# Mutating a minibinder against the 3-isopropylmalate dehydratase small subunit

The target was the small subunit of 3-isopropylmalate dehydratase from Gammaproteobacteria.

Target sequence: MTDNNKSNFDLLSACILASDDIDTDAIIPQTELVTTTKKGLGEGLFARWRFNEKRQPNHDFPLNHPTNKSAKVLITGRNFGCGSSREHAVWALKDAGIDVVLAMSFGEIFYRNAVRNSLLPGVINEATYKCLQLSAQQESNHLKIFLDLDAKKLHWQRLGQLGIEQLKMADFKIENGDLERVVKCQDDIDQTLMYSDQIDNFKYAYLSSNPWLNVVAN

Starting binder: SQELLDEFDEITERFQARIFIEDLFSELGLTDEDKEELSRIRRRGQEILDEVDRRQEEGNEDLEDLLEEFEEVFEEYEEALEEAMRRARERRRR

The predicted pose of the binder on its target:
């Protein structure tokens, strides 16, 4: 029986929010900060877009669609996280289960906060962004992607295609030092021996979900 | 019927996860022979998906035989890929 070895092998679910200039207030509205703890911030993620005035879901918003409910990757346009400095935006994304943002560019302070809090901020060019949008257009802004951190590449394929020639590939950019911080869950200066064990457990969980990455490195 | 289509989609996603791995291993030492075998199995899977589409266009909702066959093709692909990767790893160790 080898089901356990195979059952942990999943692609990352990605949701496209096809918009530029998504600012920190759009990501986590100020009104959501007063009523939530750090661990509850995900409930307020994109609240002005996710909910109507009666707190009922807007089913047209991509992250409310059932196919995107467990998204770990957010794909978006220029200037993600622009606006006022608000680390809560990063915390809200992480609490909602988002571990990666692929965007054409980021607000500078948001970018630094993301790295500090183990949210991977990957930069993609315009051609890649448009190709991802086209690939997801018929799938409710949803994609399954394979993310190769060592090569800094992403791979995807439209649902219903099994030809390897139809597999798409693109680069994403992140400085090596920033990638190391994201993977190691390192805040600035306060890593301890206990945090060292937690970083190793994080890598194990990631590689267990993507076991082939370990083989590629060898 | 929609439940069957959802099952096709689920298996297709698992299949595609393996295709990404095949692509990675083609850079790391799959032989042309391995690639040809894997390609033949992938083509059989695609033919089944194409037939699902044809039956849907014709209003034929009898898809259970195709689902069983598709599950078998995926299992065959997965086994062939695992074996090809095992041989590639052995070659890399010298």
């Amino acid at each position: 029986m080898t089901d356990n070895n195979k059952s942990n092998f999943d692609l990352l679910s990605a949701c496209i929010l096809a918009s530029d200039d998504i600012d920190t207030d759009a990501i986590i509205p100020q009104t959501e900060l007063v009523t939530t703890t750090k661990k509850g911030l995900g409930e307020g993620l994109f609240a002005r877009w996710r909910f109507n005035e009666k707190r009922q879901p807007n089913h047209d918003f991509p992250l409310n669609h059932p196919t995107n409910k467990s998204a770990k990757v957010l794909i978006t346009g220029r200037n993600f996280g622009c606006g006022s400095s608000r680390e809560h935006a990063v915390w809200a994304l992480k609490d909602a289960g988002i571990d990666v943002v692929l965007a054409m560019s980021f607000g500078e302070i948001f970018y630094r906060n993301a790295v500090r809090n183990s949210l991977l901020p990957g930069v993609i060019n315009e051609a890649t962004y448009k190709c991802l949008q086209l690939s997801a257009q018929q799938e409710s802004n949803h994609l399954k992607i394979f993310l190769d951190l060592d090569a800094k590449k992403l791979h995807w394929q439209r649902l219903g295609q099994l030809g390897i020639e139809q597999l798409k590939m693109a680069d994403f950019k992140i400085e090596n030092g920033d990638l190391e911080r994201v993977v190691k869950c390192q805040d600035d200066i306060d890593q301890t021996l206990m945090y060292s064990d937690q970083i190793d457990n994080f890598k194990y969980a990631y590689l267990s979900s993507n076991p082939w990455l370990n083989v590629v490195a060898n | 019927s929609q439940e069957l289509l959802d099952e096709f989609d689920e298996i297709t996603e698992r299949f595609q996860a393996r295709i990404f791995i095949e692509d990675l291993f083609s850079e790391l030492g799959l032989t042309d022979e391995d690639k040809e075998e894997l390609s033949r199995i992938r083509r059989r899977g695609q033919e089944i998906l194409d037939e699902v589409d044809r039956r849907q266009e014709e209003g034929n909702e009898d898809l259970e035989d195709l689902l069983e066959e598709f599950e078998e093709v995926f299992e065959e692909y997965e086994e062939a890929l695992e074996e090809a990767m095992r041989r590639a790893r052995e070659r890399r160790r010298r």

All structures and binding effects described here were predicted by computation, not measured in the laboratory.

## F20W/L24M/L28F/E82R

For F20W/L24M/L28F/E82R, the prediction was reduced binding. In the starting design, our incumbent, binder Phe20 packed against target Leu11, Phe146, His155 and Leu167, and binder Glu82 formed a salt bridge with target Lys6. Leu24 and Leu28 made no steady contact. Tryptophan may have crowded the Phe20 site, and arginine would repel Lys6, but the mutant had no reliable pose and the mutations could not be judged separately.

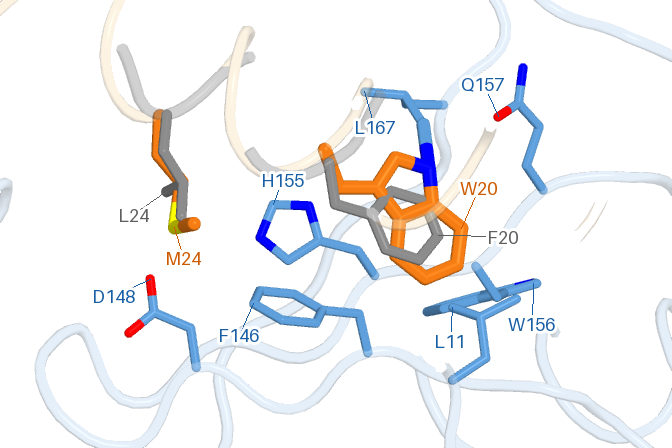
F20W and L24M near target Leu11, Phe146, His155 and Leu167, with old side chains gray, new ones orange and target residues blue. Here and below, any dashes link polar atoms that lie close in one sampled model; the description keeps to bonds found in a majority of the models.

## Q16L

The predicted effect of Q16L on binding was strongly unfavorable. Binder Gln16, on helix 1, had packed against target Gln157 and hydrogen-bonded to the backbone of Arg158 and Gln161. A leucine side chain cannot make those bonds to the loop, which probably explains why the mutant could not be docked with confidence.

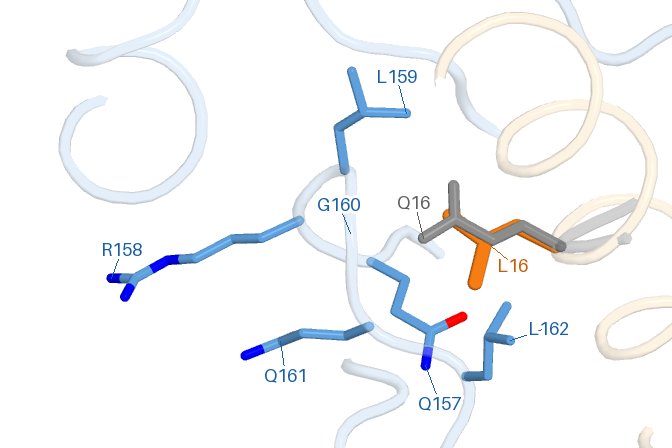
Q16L overlaid on the incumbent's pose, with target Gln157, Arg158 and Gln161.

## M85S

Binding was computed to be weaker for M85S, and the pose became uncertain. Binder Met85, on helix 3, had no steady target contact, so the interface offered no explanation.

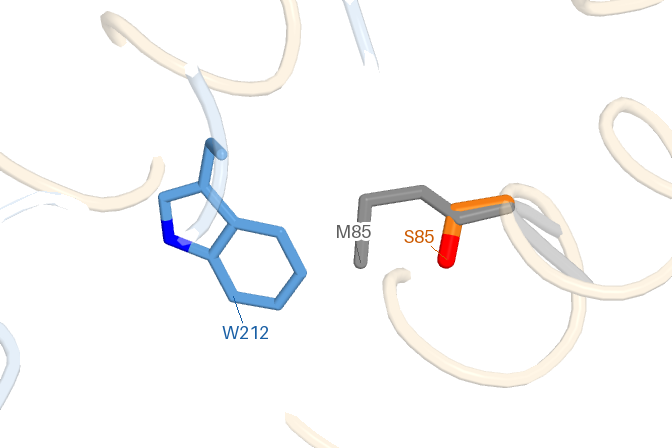
M85S overlaid on the incumbent's pose, with target Trp212.

## F20M/E22R/L49Q/F70L

Swapping in F20M/E22R/L49Q/F70L gave a much weaker predicted binder, with no dependable pose. Besides altering Phe20, it changed three binder residues that held one target segment: Glu22 against Ile164, Leu49 against Gly160 and Leu162, and Phe70 against Leu162. A polar glutamine and a smaller leucine may have loosened the packing around Leu162, though no mutation was isolated.

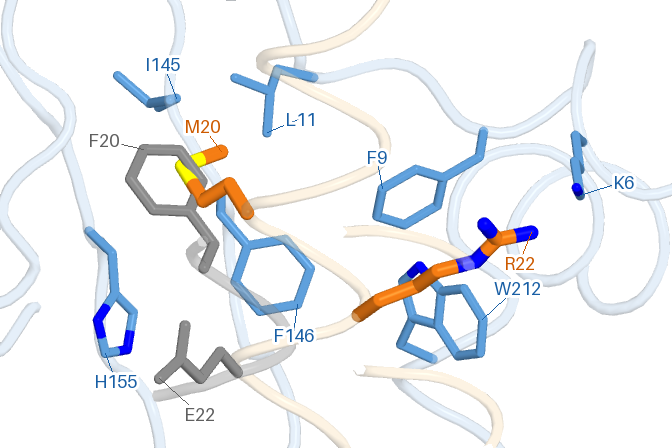
F20M and E22R overlaid on the incumbent's pose, with target Phe9, Leu11, Phe146 and His155.

## R42K

For R42K, the prediction was sharply reduced binding. Binder Arg42, on helix 2, had packed against target Ile164, and the mutant could not be placed reliably. Since lysine keeps the charge, arginine's reach or flat guanidinium group may have been what mattered.

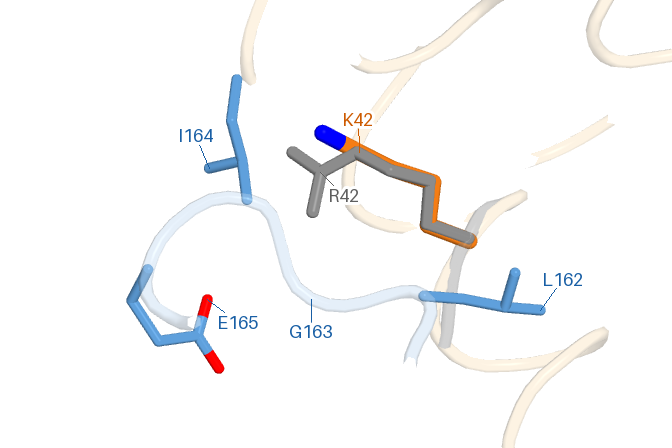
R42K overlaid on the incumbent's pose, with target Leu162 to Glu165.

## E78R

The predicted effect of E78R was strongly unfavorable, and no convincing pose emerged. Binder Glu78, on helix 3, had no steady partner on the target, so the contacts did not account for the cost of reversing its charge.

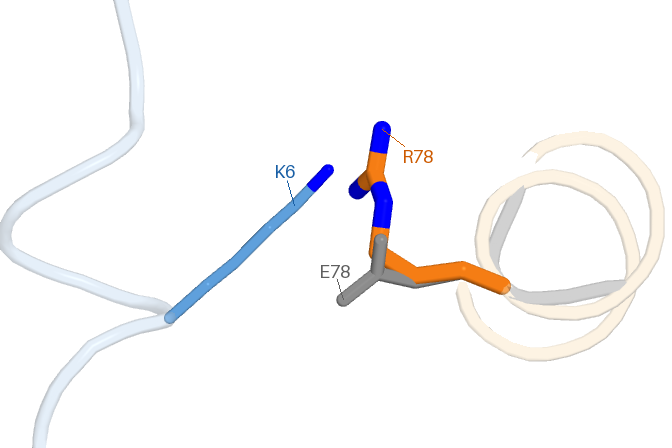
E78R overlaid on the incumbent's pose, with target Lys6.

## E78P

Computed binding was far weaker for E78P, again with an uncertain pose. Proline could have disrupted helix 3, but arginine suits helices and also fared badly. Losing the glutamate itself may therefore have mattered, for reasons the contacts did not show.

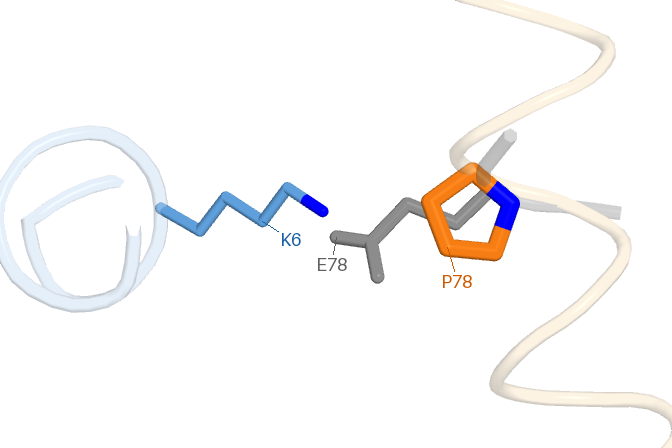
E78P overlaid on the incumbent's pose, with target Lys6.

## D23Y

Swapping in D23Y made a stronger predicted binder. Binder Asp23, on helix 1, had rested against target Ile164 and Leu167, and tyrosine kept both partners. An aromatic ring presumably suited these hydrophobic side chains better than a carboxylate, which is costly to strip of water. This mutant became the incumbent.

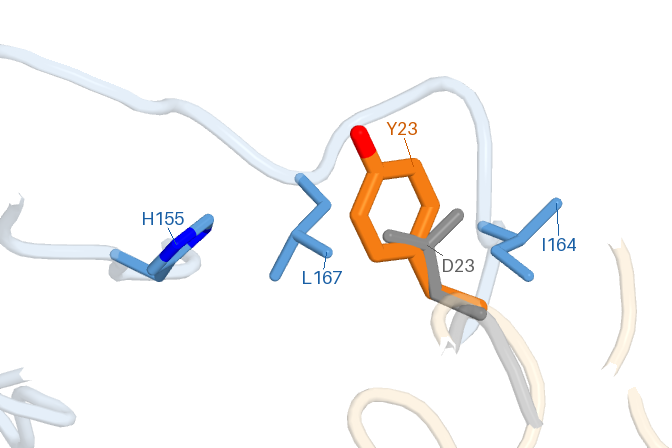
D23Y with the old binder overlaid on the new pose, beside target His155, Ile164 and Leu167.

## L49I

For L49I, the prediction was reduced binding. Isoleucine touched target Gly160 and Leu162 just as binder Leu49 had, so no lost partner explained it. Its β-branched shape may have fitted less well there, or sat less comfortably in helix 2. Leu49 stayed.

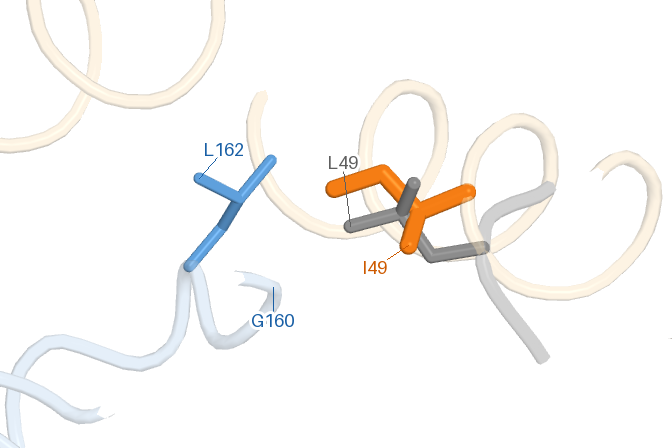
L49I beside target Gly160 and Leu162.

## L24Y

The predicted effect of L24Y was essentially nil. Binder Leu24 had no steady target contact in the incumbent, and tyrosine only grazed target Asp148. The larger ring apparently found little to pack against, and it was not kept.

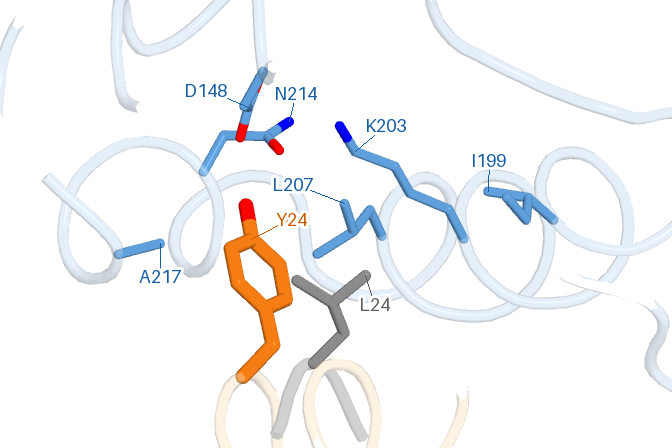
L24Y with target Asp148, Ile199, Lys203 and Leu207.

## T12I/F20M/Y23L/A88I

Binding was computed to be much weaker for T12I/F20M/Y23L/A88I, which had no trustworthy pose. In the binder, Thr12 had packed on target Leu159, Phe20 on Phe146 and His155, and Tyr23 on Ile164 and Leu167, while Ala88 made no steady contact. Removing two neighboring aromatic rings may have left too little packing, but the loss could not be assigned to any one mutation.

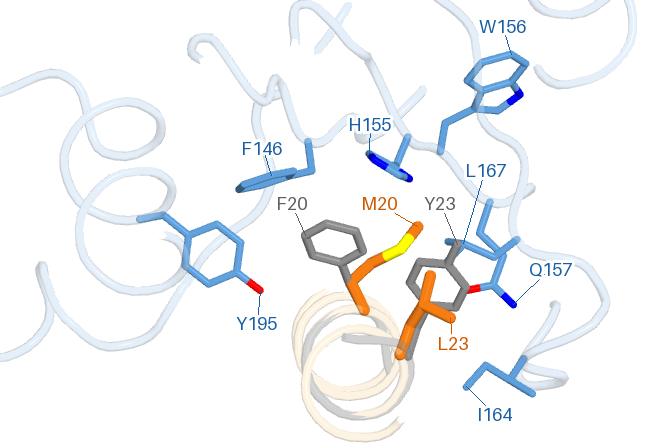
F20M and Y23L overlaid on the incumbent's pose, with target Phe146, His155, Ile164 and Leu167.

## F20E

Swapping in F20E gave a far weaker predicted binder that could not be positioned confidently. It replaced the binder ring lying against target Phe146 and His155 with a carboxylate. This largely nonpolar site probably could not compensate for burying a charge.

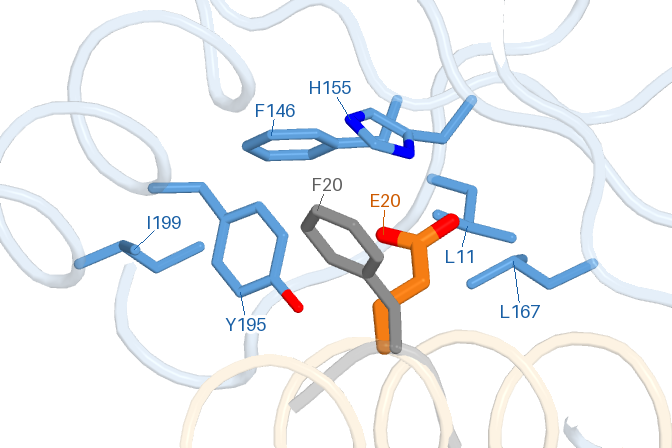
F20E overlaid on the incumbent's pose, with target Leu11, Phe146, His155 and Leu167.

## D9I

For D9I, the prediction was enhanced binding. Binder Asp9 had only brushed target Leu159 in the incumbent, whereas isoleucine packed against it. The pose also shifted: binder Glu13 gained a hydrogen bond to target His142, Phe20 reached target Phe9, and Leu24 reached target Phe202. The gain may have come from both the local hydrophobic contact and this repositioning. The mutant, still carrying Tyr23, became the incumbent.

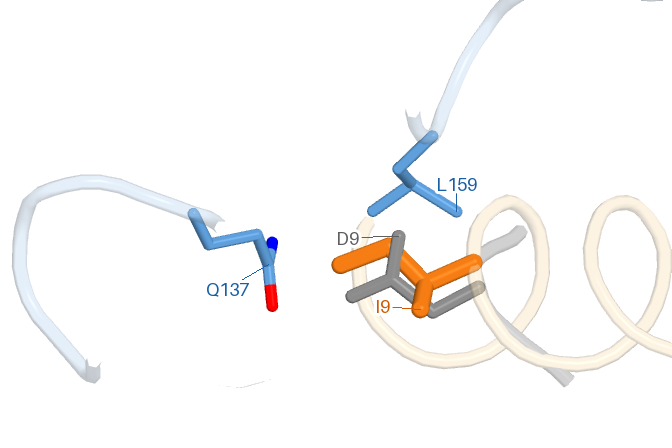
D9I beside target Gln137 and Leu159.

## F20L

The predicted effect of F20L was about neutral. Leucine kept the contacts of binder Phe20 with target Phe9, Phe146, His155 and Leu167, suggesting that the site did not require an aromatic ring. The pose shifted, however, and binder Glu13 and Leu24 lost their respective contacts with target His142 and Phe202. The incumbent stood.

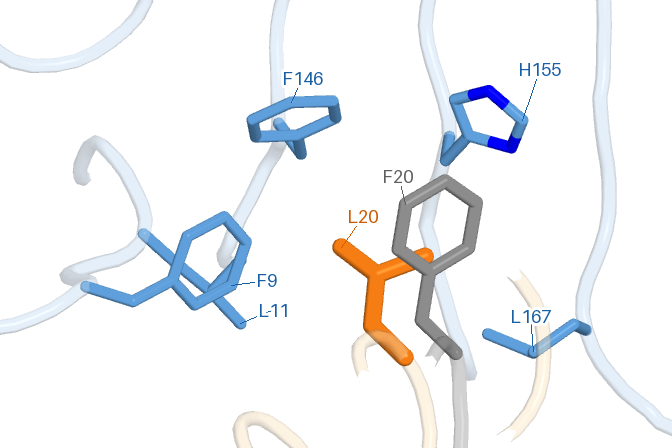
F20L among target Phe9, Leu11, Phe146, His155 and Leu167.

## I9D/E13W/F20L/S26R

Binding was computed to be tighter for I9D/E13W/F20L/S26R. Binder Glu13 had hydrogen-bonded to target His142 and formed a salt bridge with Lys144. Tryptophan traded those bonds for packing against both residues and Leu159. Binder Arg26 reached target Ile164, where serine had made no steady contact.

The restored binder Asp9 still packed on Leu159, but lay near the like charge of target Glu139. Leu20 kept target Phe146, His155 and Leu167 without Phe9, and binder Phe25 lost target Phe202. Because F20L alone had been neutral and I9D undid an earlier gain, Trp13 and Arg26 were the likelier contributors, though neither was tested alone. All four mutations were carried into the new incumbent.

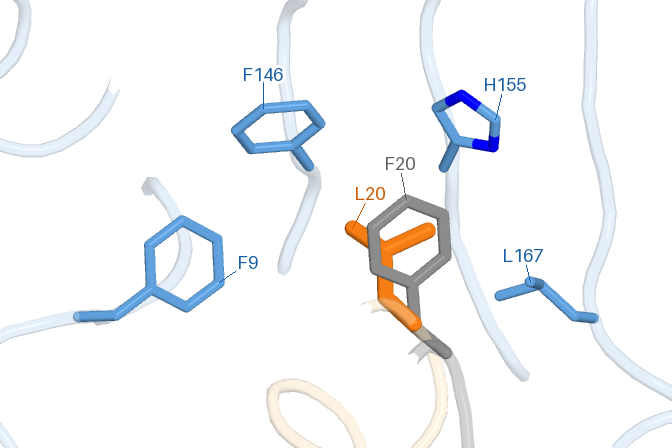
The F20L mutation of this mutant, with target Phe9, Phe146, His155 and Leu167.

## F15M

Swapping in F15M left predicted binding much like the incumbent's. Methionine packed on target Leu162 as binder Phe15 had, and a shift in pose brought binder Phe25 against target Lys203. Either hydrophobic side chain seemed adequate, and Phe15 was retained.

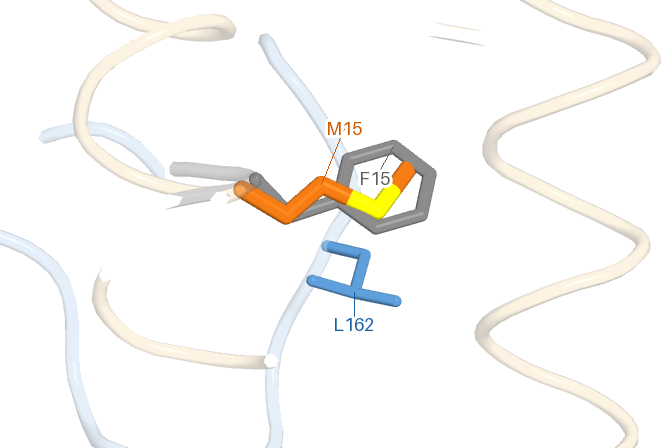
F15M beside target Leu162.

## F74I

For F74I, the prediction was greatly reduced binding, with no reliable pose. Binder Phe74, on helix 3, had no steady target contact. It may have supported the binder's own fold, but the interface contacts could not explain the loss.

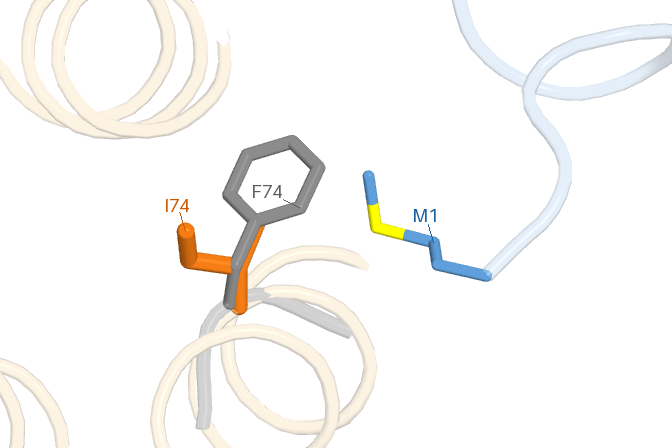
F74I overlaid on the incumbent's pose, with target Met1.

## The final design

The best design differed from the start by E13W/F20L/D23Y/S26R. It had a confidently modelled interface and far better predicted binding.

Final binder: SQELLDEFDEITWRFQARILIEYLFRELGLTDEDKEELSRIRRRGQEILDEVDRRQEEGNEDLEDLLEEFEEVFEEYEEALEEAMRRARERRRR

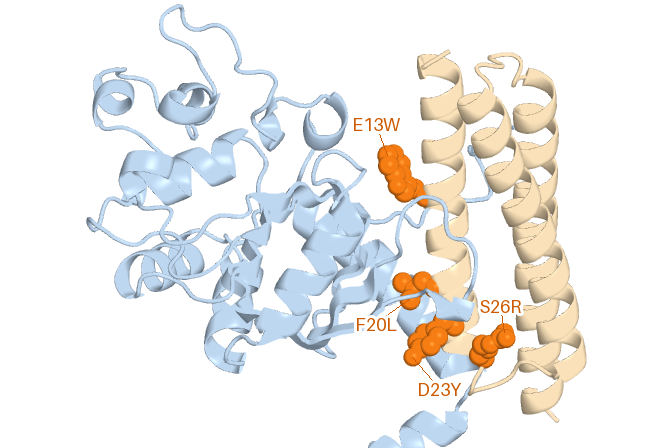
The final complex, with the target pale blue, the binder pale orange and the side chains that differ from the start as orange spheres.

## What the predictions favor

The predictions favored a binder whose first helix covered the target's hydrophobic side chains while satisfying the exposed backbone of its loop. Binder Gln16 supplied hydrogen bonds to that backbone, as did Gln46, which was never varied. Around target Leu162, binder Phe15, Ile19, Leu49 and Phe70 provided the packing. Methionine also served at position 15, whereas position 49 preferred leucine to isoleucine.

Against target Phe146, His155 and Leu167, binder position 20 accepted phenylalanine or leucine. Target Ile164 favored Tyr23 over aspartate and Arg42 over lysine. Near target Leu159, Ile9 helped on its own, although the best design had Asp9, along with Trp13 and Arg26, whose individual value remained unresolved. At the edge of the final interface, binder Leu24, Phe25, Leu28, Arg89 and Arg92 packed against the target's helical residues from Phe202 to Leu213.

The predictions argued against a negative charge at binder position 20, against losing the Gln16 amide, and against assuming that a conservative mutation is harmless. They also favored keeping binder Phe74, Glu78 and Met85, whose replacement weakened computed binding even though none had steadily touched the target.